# Phe7 and its charged neighbours: trial changes in a NusG minibinder

Phe7 gives this site its character: an aromatic side chain on a strand of the target, with Phe58 and Tyr61 close by to extend the greasy patch. Charge surrounds it. The target's Lys84 lies on one side, Arg40, Lys146 and Arg148 on another, and Asp163 sits among the latter as a lone acid. A binder here has to satisfy both oily and charged neighbours.

The target is the transcription termination/antitermination protein NusG from Eubacteriales, possibly one domain of it. NusG is a transcription factor that associates with RNA polymerase.

Target sequence: MNWYAIFVETGFEDEVCLFINKRKIQIYNNIEYNLLVPKRRIYERKQGVRREVTKIMFPGYVLLETNNINEFYSRTRGGPHIIKFLKNNYNFLEVGVDEIKQILHMVDQEGFINISQALIMNDRIKIMEGPLLGQEGIIKKIDKRKGRAKVQFTINYNTLLIDLGIDIIQKIEASS

The binder is a 75-residue helical minibinder. Helix 1 supplies most of the contacts and helix 2 adds more around Phe7 and Ile83.

Starting sequence: QTREERMDRLAIQAAGYMIKIDQLLEDVDDPELEREFERLMREMFRAFRRENLEGMEKVFEEIIRLYEEVKAANQ

A model of the two together, with the target as the first chain:
Amino acid sequence: MNWYAIFVETGFEDEVCLFINKRKIQIYNNIEYNLLVPKRRIYERKQGVRREVTKIMFPGYVLLETNNINEFYSRTRGGPHIIKFLKNNYNFLEVGVDEIKQILHMVDQEGFINISQALIMNDRIKIMEGPLLGQEGIIKKIDKRKGRAKVQFTINYNTLLIDLGIDIIQKIEASS
Amino acid sequence: QTREERMDRLAIQAAGYMIKIDQLLEDVDDPELEREFERLMREMFRAFRRENLEGMEKVFEEIIRLYEEVKAANQ
Repeated sequence: MNWYAIFVETGFEDEVCLFINKRKIQIYNNIEYNLLVPKRRIYERKQGVRREVTKIMFPGYVLLETNNINEFYSRTRGGPHIIKFLKNNYNFLEVGVDEIKQILHMVDQEGFINISQALIMNDRIKIMEGPLLGQEGIIKKIDKRKGRAKVQFTINYNTLLIDLGIDIIQKIEASS
Repeated sequence: QTREERMDRLAIQAAGYMIKIDQLLEDVDDPELEREFERLMREMFRAFRRENLEGMEKVFEEIIRLYEEVKAANQ
């Protein structure tokens, strides 16, 4: 089974997933599929108030795992808000194995990359819980004030720094 | 290369900019910039759905300009 990207109207990613799942295309022999709209929970500051929000990681994309992309496409094309299955040189554009493995490692069962919990210990940040635990090596930058860690992701030839949420829950100093 | 290939390549490039703009807007409290972003996303969808490559190119230029504007507002 391989992973692909469906290009959809931004803001309708979840609705496209519902449409596809309601078509019951698995009734057609040997079609297996999974859909993913990866989301990140972060802190956002609006109107002077900092709050936890959920954002889609890749607006306009629905990630698809299937054993039969040609039959999946034929059964779902022309659905509402589905723009296109992206192609490269006449082949459906696959999402790279390492790219999707990184995303799948961090999402929970519902497709969320949740806020990681961190401590400050002697001016160093230590991840205590969450998707960044044990993944400190892929963090490119931390913004303590905004509660964000920049992590590099690549999707469909776009290399992006994606903000993931961190919550600094305590500062510990052995001796000040 | 085909008109379809050019449209797909442009859509991929635009999506990259849209992801960057969306993140930058998280820290910018400017409803006008948010509305302009939403408008450009809708216009790109419409152009792509109509197979209007020239329309997609125009919207892509507007997306790049918005990216620079939002980047400046984020500084």

Structures and outcomes alike are computed; nobody has measured an affinity here. Each trial is compared with the parent sequence, the best design so far.

## Trial 1: I19V and Q23S

What happens when two helix 1 side chains both become smaller? Ile19 packs against the target's Phe58 and Leu160. Gln23 lies against Arg40 and Ile162, and its side chain hydrogen-bonds to the backbone of Leu161 and Asp163.

Predicted binding is sharply reduced, and the parent sequence stays. The model gives no reliable pose, so new contacts can't be read. Valine and serine are both shorter than what they replace, which probably costs reach, but the two changes can't be separated.

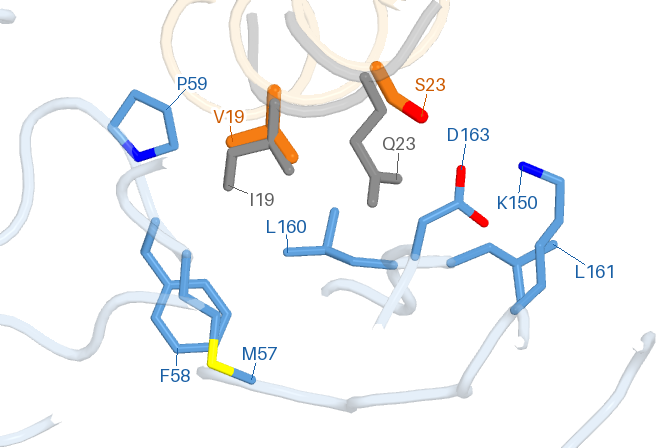
I19V and Q23S near the target's Phe58, Leu160, Leu161 and Asp163, with the old side chains gray, the new ones orange and the target's residues blue. Throughout, dashed lines are the polar contacts of just the one model drawn; the text counts only contacts that most of the models share.

## Trial 2: D8W, G16L and D27N

How much do two helix 1 acids and a glycine matter? Asp8 forms a salt bridge with the target's Lys84, and Asp27 pairs with Lys146 and Arg148. Gly16, between them, only grazes Asn158 and Leu160.

With all three changed, predicted binding is sharply reduced, and none is kept. No trustworthy pose emerges. Tryptophan and asparagine carry no negative charge, so lost attraction to the target's basic residues is a likely contributor.

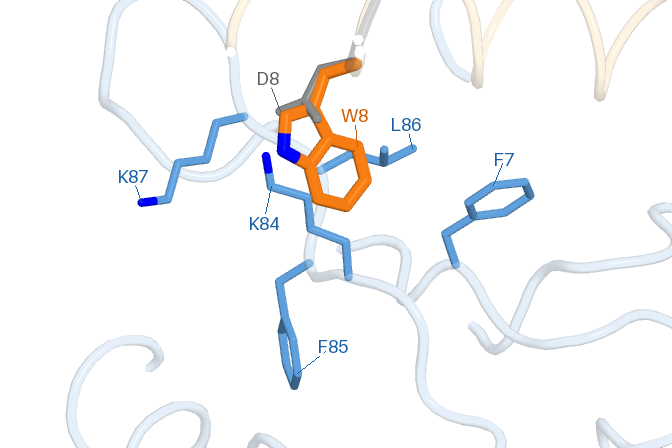
D8W, laid onto the earlier design's pose, near the target's Phe7, Lys84, Leu86 and Lys87.

## Trial 3: E4D, E26R and N74W

What if one acid is shortened, another becomes a base, and a distant asparagine becomes aromatic? Glu4 pairs with the target's Lys84. Glu26 forms salt bridges with Arg40 and Arg148, though Asp163 is also near. Asn74, in helix 3, has only a slight contact with Lys146.

Predicted binding is reduced, so the parent sequence stands. The modelled placement is too uncertain to list contacts. Arginine at 26 would bring positive charge towards two target arginines, a plausible reason for the loss.

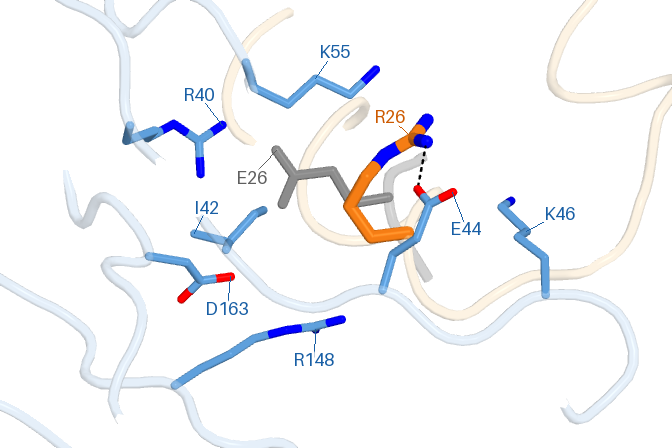
E26R near the target's Arg40, Lys55, Arg148 and Asp163.

## Trial 4: I12W, M41F and F45N

Can a large aromatic on helix 1 go together with two changes on helix 2? Ile12 packs on the target's Leu86, and its backbone hydrogen-bonds to Asn158. Met41 rests on Thr10, and Phe45 on Glu9 and Ile83.

Predicted binding is essentially unchanged, and the parent sequence is retained. Trp12 now reaches Tyr61, Leu86, Ile155 and Asn156, while Phe41 finds no lasting contact and Asn45 keeps only Ile83. Gains at one position may be offsetting losses at the others.

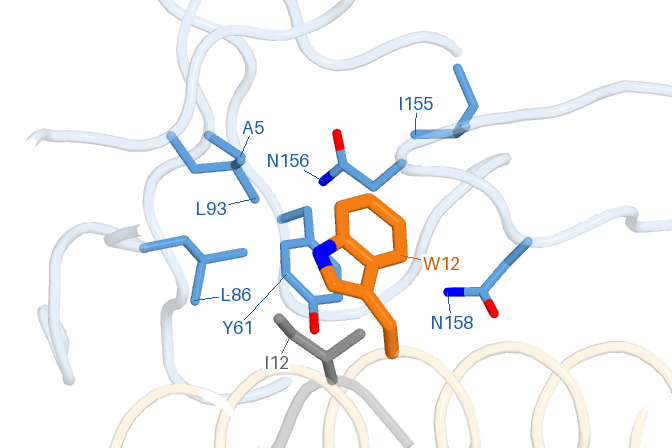
I12W near the target's Tyr61, Leu86, Ile155 and Asn156.

## Trial 5: Q23N and F48H

Does a shorter amide serve at position 23 while a histidine replaces an aromatic on helix 2? Gln23 touches the target's Arg40 and Ile162 and hydrogen-bonds to the backbone of Leu161 and Asp163. Phe48 packs on Phe7, Ile83 and Lys84.

Predicted binding is reduced, and neither change is carried forward. His48 keeps all three of its neighbours, but Asn23 makes only faint contacts and loses both hydrogen bonds. Its shorter side chain probably explains that local loss, if not the whole result.

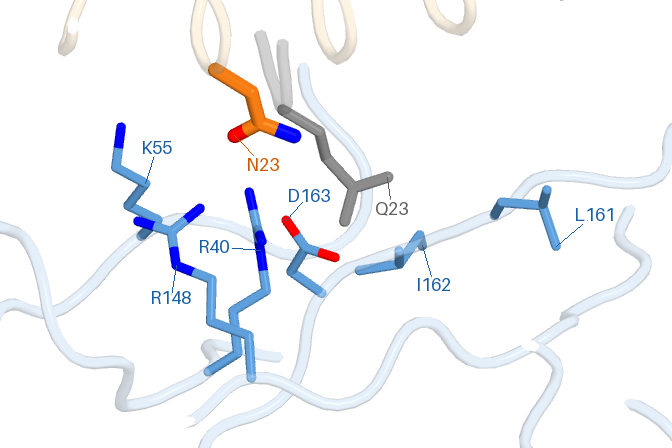
Q23N near the target's Arg40, Lys55, Leu161 and Asp163.

## Trial 6: I19Y and D29L

What does a bulky aromatic do at position 19 when a loop acid also becomes greasy? Ile19 lies against the target's Phe58 and Leu160. Asp29, in the loop after helix 1, hydrogen-bonds through its side chain to the backbone of Gln47.

Predicted binding is sharply reduced; the parent sequence remains. The complex is not modelled with confidence. Tyrosine is much larger than isoleucine, and leucine can't replace the aspartate's hydrogen bond, so either change could contribute.

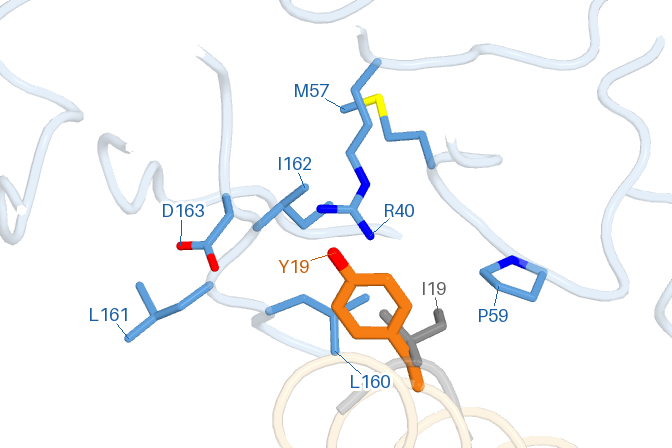
I19Y near the target's Met57, Pro59, Leu160 and Ile162.

## Trial 7: I12Y and E34Q

Is tyrosine at position 12 compatible with a neutral side chain at 34? Ile12 packs on the target's Leu86 and offers a backbone hydrogen bond to Asn158. Glu34, on helix 2, forms a salt bridge with Lys46.

The answer is a sharply reduced predicted binding, and both changes are dropped. No dependable contacts are available for the variant. Glutamine can't form the salt bridge to Lys46, which may be part of the cost; the contribution of Tyr12 remains unclear.

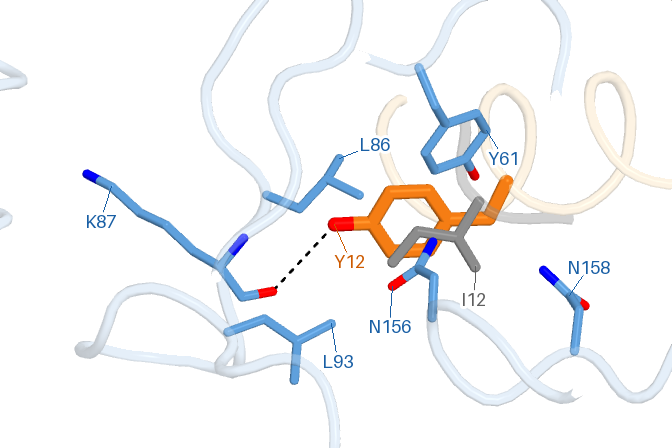
I12Y near the target's Tyr61, Leu86, Leu93 and Asn158.

## Trial 8: E4D, L25K and M41L

What follows from a shorter acid, a new base and a different greasy side chain? Glu4 pairs with the target's Lys84, Leu25 lightly touches Lys46, and Met41 rests on Thr10.

Predicted binding is reduced, and the parent sequence goes on unaltered. The model doesn't settle on a clear arrangement. Lysine at 25 puts a positive charge near the target's Lys46, a possible source of repulsion, but nothing here isolates it.

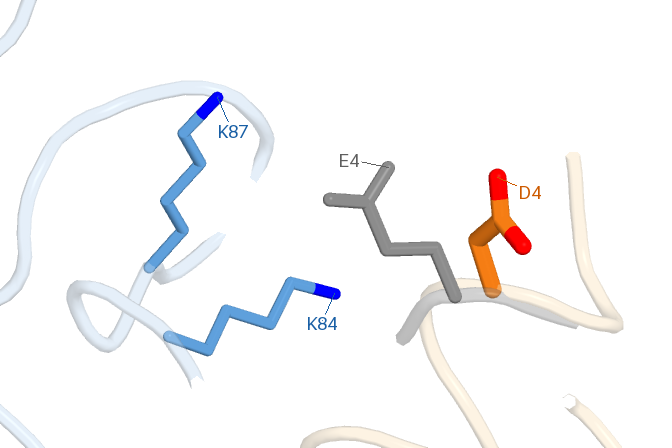
E4D near the target's Lys84 and Lys87.

## Trial 9: I12F and I19A

What if one helix 1 isoleucine grows into an aromatic while another shrinks to a methyl group? Ile12 meets the target's Leu86 and, through its backbone, Asn158. Ile19 packs on Phe58 and Leu160.

Predicted binding is sharply reduced, with neither change retained. The pose is again unreliable. Alanine offers far less greasy surface to Phe58 and Leu160, a likely part of the loss, though Phe12 can't be excluded.

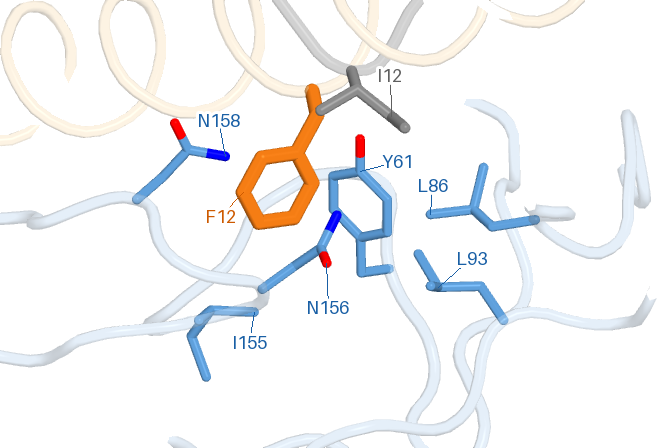
I12F near the target's Leu86, Leu93, Asn156 and Asn158.

## Trial 10: I12V and F48H

How does a slightly smaller side chain at 12 fare beside histidine at 48? Ile12 packs on the target's Leu86 and hydrogen-bonds to Asn158 through its backbone. Phe48 covers Phe7, Ile83 and Lys84.

Predicted binding is reduced, so the parent sequence is still the starting one. The variant's contacts can't be trusted. Valine has less greasy surface than isoleucine, but the evidence doesn't show which change matters more.

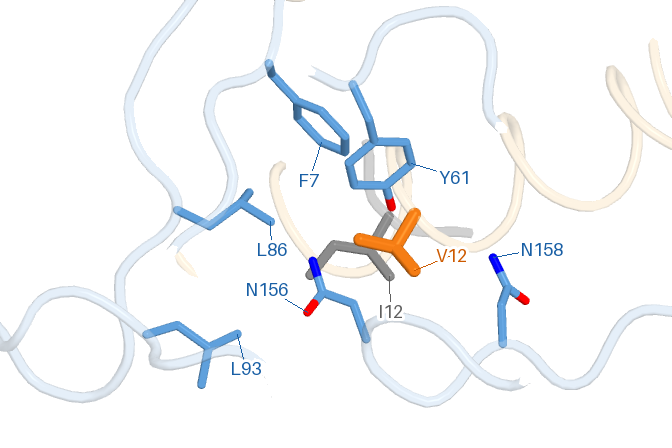
I12V near the target's Phe7, Leu86, Leu93 and Asn158.

## Trial 11: A15M and K20Q

What happens when a small residue lengthens and a lysine becomes neutral? Both sit on helix 1. Ala15 touches only the target's Tyr61, and Lys20 lies along Leu160.

Predicted binding is improved, and both changes enter the parent sequence. Met15 reaches Phe7, Gly60 and Tyr61, while the side chain of Gln20 hydrogen-bonds to the backbone of Leu161. Methionine's longer greasy side chain probably helps cover the aromatic patch, but the two changes share the result.

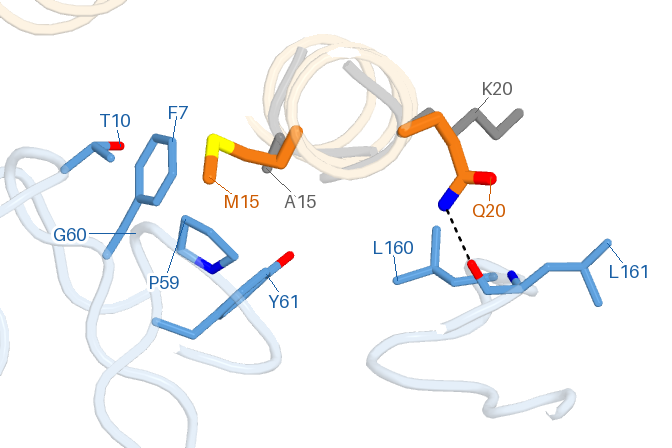
A15M and K20Q near the target's Phe7, Gly60, Tyr61 and Leu161.

## Trial 12: M15Y and E34L

Would an aromatic suit position 15 as well, with a greasy residue at 34? Met15 now packs on the target's Phe7, Gly60 and Tyr61. Glu34 forms its salt bridge with Lys46.

Predicted binding is reduced, and Met15 and Glu34 stay. Tyr15 still meets Phe7 and Tyr61 but not Gly60, and Leu34 has no stable partner. An uncharged leucine can't replace the salt bridge, which may account for some of the drop.

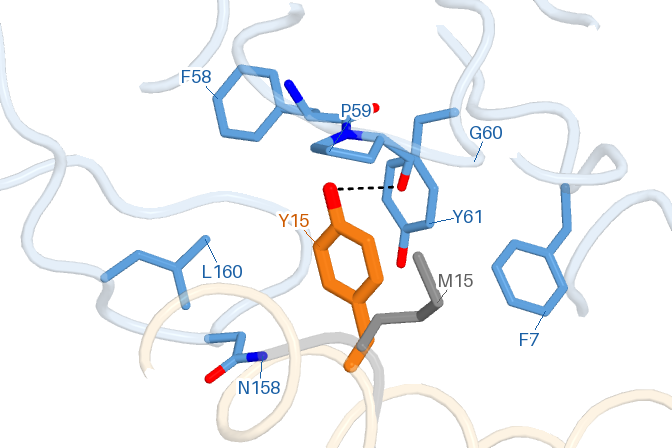
M15Y near the target's Phe7, Phe58, Gly60 and Tyr61.

## Trial 13: I19A, M41N and F48H

What do three smaller or more polar side chains do together? In the parent sequence Ile19 packs on the target's Phe58 and Pro59, Met41 on Thr10, and Phe48 on Phe7, Ile83 and Lys84.

Predicted binding is reduced, and all three changes are set aside. Asn41 and His48 keep their neighbours, but Ala19 holds only Pro59, and Met15 moves off Phe7 and Gly60 towards Phe58 and Leu160. Alanine's small size may leave space that Met15 shifts to fill.

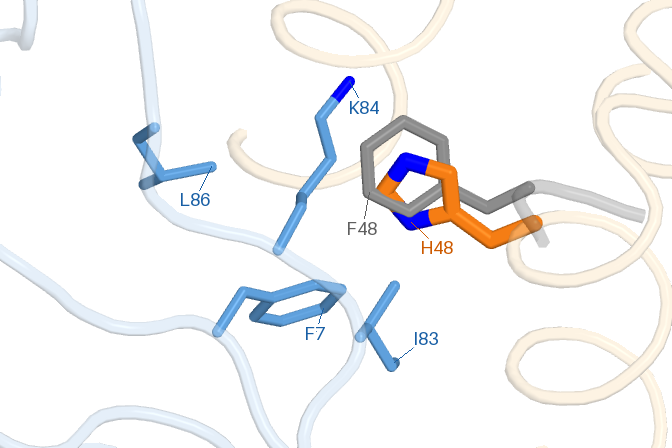
F48H near the target's Phe7, Ile83, Lys84 and Leu86.

## Trial 14: Q13S and G16N

Does adding a side chain at position 16 help or hinder helix 1? Gly16 just brushes the target's Asn158 and Leu160, while Gln13 has no stable target contact.

Predicted binding is reduced; the parent sequence is kept. Asn16 does pack on Asn158 and Leu160, yet Ile12 loses its backbone hydrogen bond to Asn158 and Gln20 loses its bond to Leu161. The extra bulk at 16 may disturb the helix's close approach.

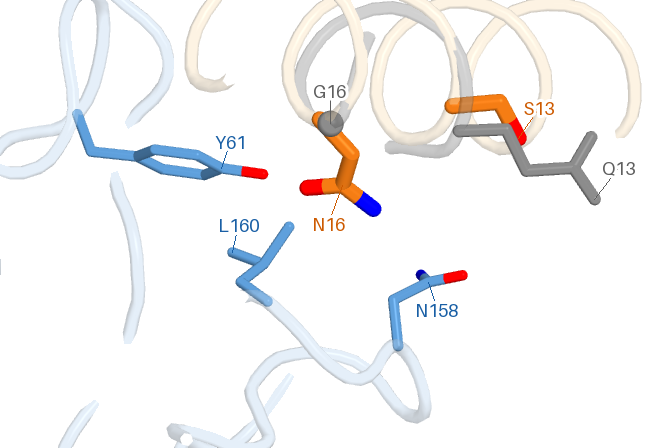
G16N and Q13S near the target's Tyr61, Asn158 and Leu160.

## Trial 15: Q20N and Q23R

What if one glutamine shortens and its neighbour along the helix gains a positive charge? Gln20 hydrogen-bonds to the backbone of the target's Leu161. Gln23 hydrogen-bonds to Arg40 and to the backbone of Leu161 and Asp163.

Predicted binding is sharply reduced, and neither change survives. The model offers no firm pose. Arginine at 23 would place like charge near the target's Arg40, a reasonable suspect, though the shorter Asn20 may also matter.

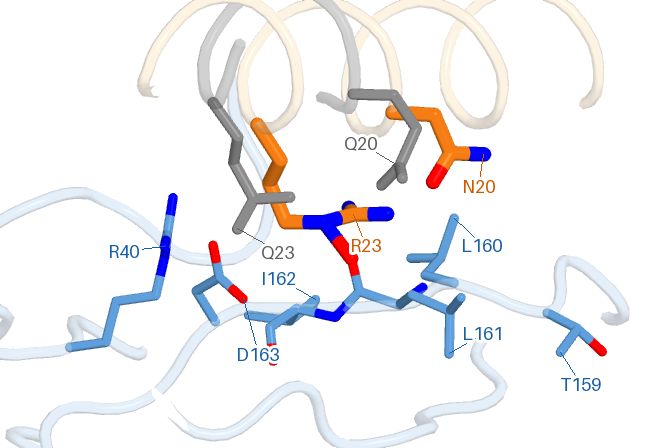
Q23R and Q20N near the target's Arg40, Leu161, Ile162 and Asp163.

## Trial 16: Q13L, Q23N and F48H

How do Q23N and F48H behave in the newer parent sequence, alongside a greasy residue at 13? Gln13 has no steady partner, Gln23 bonds with the target's Arg40 and the backbone of Leu161 and Asp163, and Phe48 packs on Phe7, Ile83 and Lys84.

Predicted binding is improved, and all three changes are carried forward. Asn23 now hydrogen-bonds to Asp163, His48 keeps its neighbours, and Leu13 barely meets Asn158. Ile12 gains Phe7 and Asn156. These contacts don't fully explain the gain, since Asn23 also gives up several.

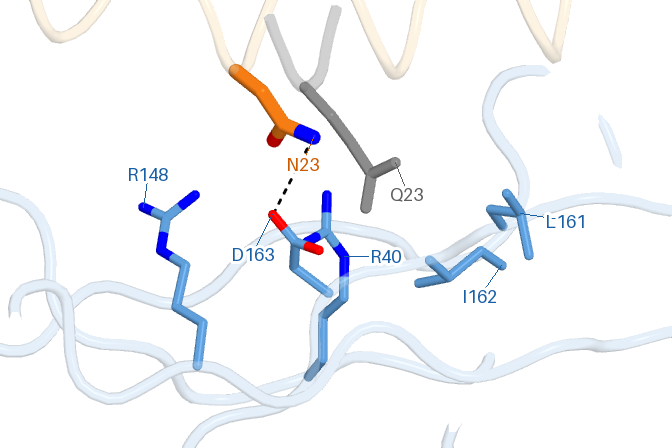
Q23N near the target's Arg40, Arg148, Ile162 and Asp163.

## Trial 17: D22S and H48V

What changes when an acid becomes a small polar residue and histidine becomes greasy? Asp22, on helix 1, forms a salt bridge with the target's Lys55. His48 packs on Phe7, Ile83 and Lys84.

Predicted binding is improved, and both changes join the parent sequence. The binder shifts on the target: Ser22 only skims Pro59, Val48 holds Ile83 and Lys84, and Thr2, Glu4 and Glu5 all meet Tyr90. These new contacts may compensate for the lost salt bridge, but neither change can claim the gain alone.

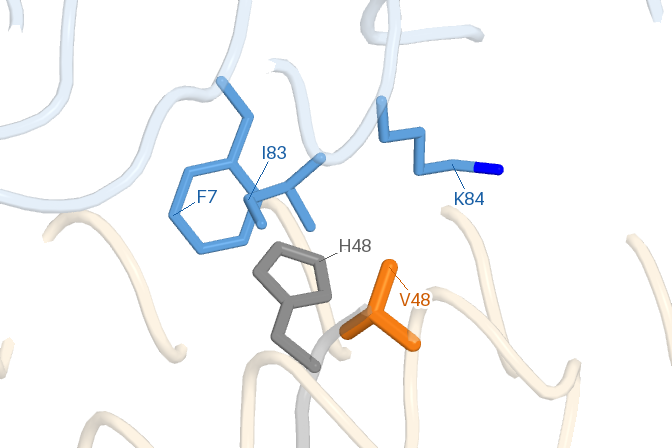
H48V near the target's Phe7, Ile83 and Lys84.

## Trial 18: E5G and N23K

What if the helix 1 start loses a side chain and position 23 gains a positive charge? Glu5 packs on the target's Tyr90, and Asn23 hydrogen-bonds to Arg40.

Predicted binding is reduced, and the parent sequence stands. Gly5 has no stable contact, and Lys23 packs on Ile162 without the bond to Arg40. Glycine has no side chain to offer Tyr90, and lysine shares Arg40's charge, so both may contribute.

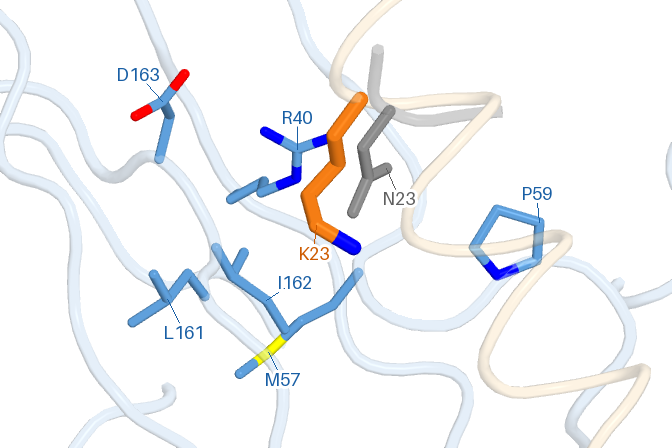
N23K near the target's Arg40, Leu161, Ile162 and Asp163.

## The design that remains

The best design is the outcome of trial 17. It carries Q13L, A15M, K20Q, D22S, Q23N and F48V, and its predicted binding is strongly improved over the starting sequence.

Final sequence: QTREERMDRLAILAMGYMIQISNLLEDVDDPELEREFERLMREMFRAVRRENLEGMEKVFEEIIRLYEEVKAANQ

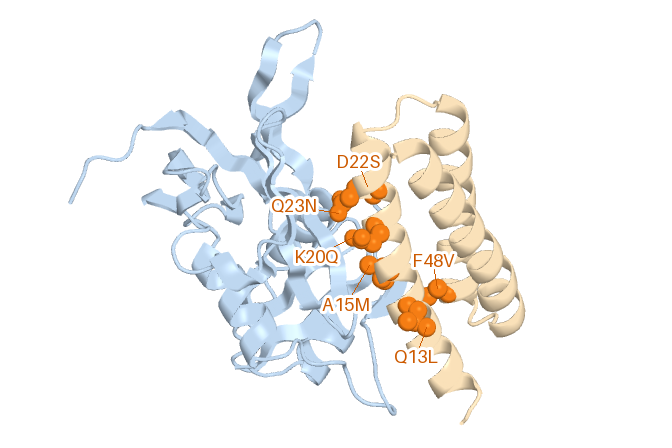
The whole final complex, with the target pale blue, the binder pale orange and the side chains that differ from the start shown as orange spheres.

## What this target wants from a binder

The predictions favor a greasy ridge along helix 1. Ile19 is its steadiest feature: valine, tyrosine and alanine all appear in trials with reduced predicted binding, though always with partners. Methionine at 15 looks better suited than alanine or tyrosine, reaching the target's Phe7, Gly60 and Tyr61. At 12, isoleucine remains the safest choice; tryptophan is tolerated in one combination, while tyrosine, phenylalanine and valine accompany losses.

Helix 2 completes the greasy contact with Met41, Phe45 and Val48. Position 48 is flexible: histidine appears in both reduced and improved combinations, and valine in an improved one.

Around this ridge, the predictions favor acids facing the target's bases: Asp8 towards Lys84, Glu26 towards Arg40, and Asp27 towards Lys146 and Arg148. Not every salt bridge is essential, since D22S gives one up within an improved pair. Near Arg40, position 23 seems to want a neutral amide. Asparagine's value there depends on the surrounding sequence, while serine, arginine and lysine all come with losses. Glutamine at 20 is favored over asparagine, again with doubt because partners changed too.

The changes to avoid are added bulk at Gly16, shrinkage or heavy enlargement at Ile19, and positive charge at 23 or 26. Most changes came in groups, so these remain predicted tendencies to test, not settled rules.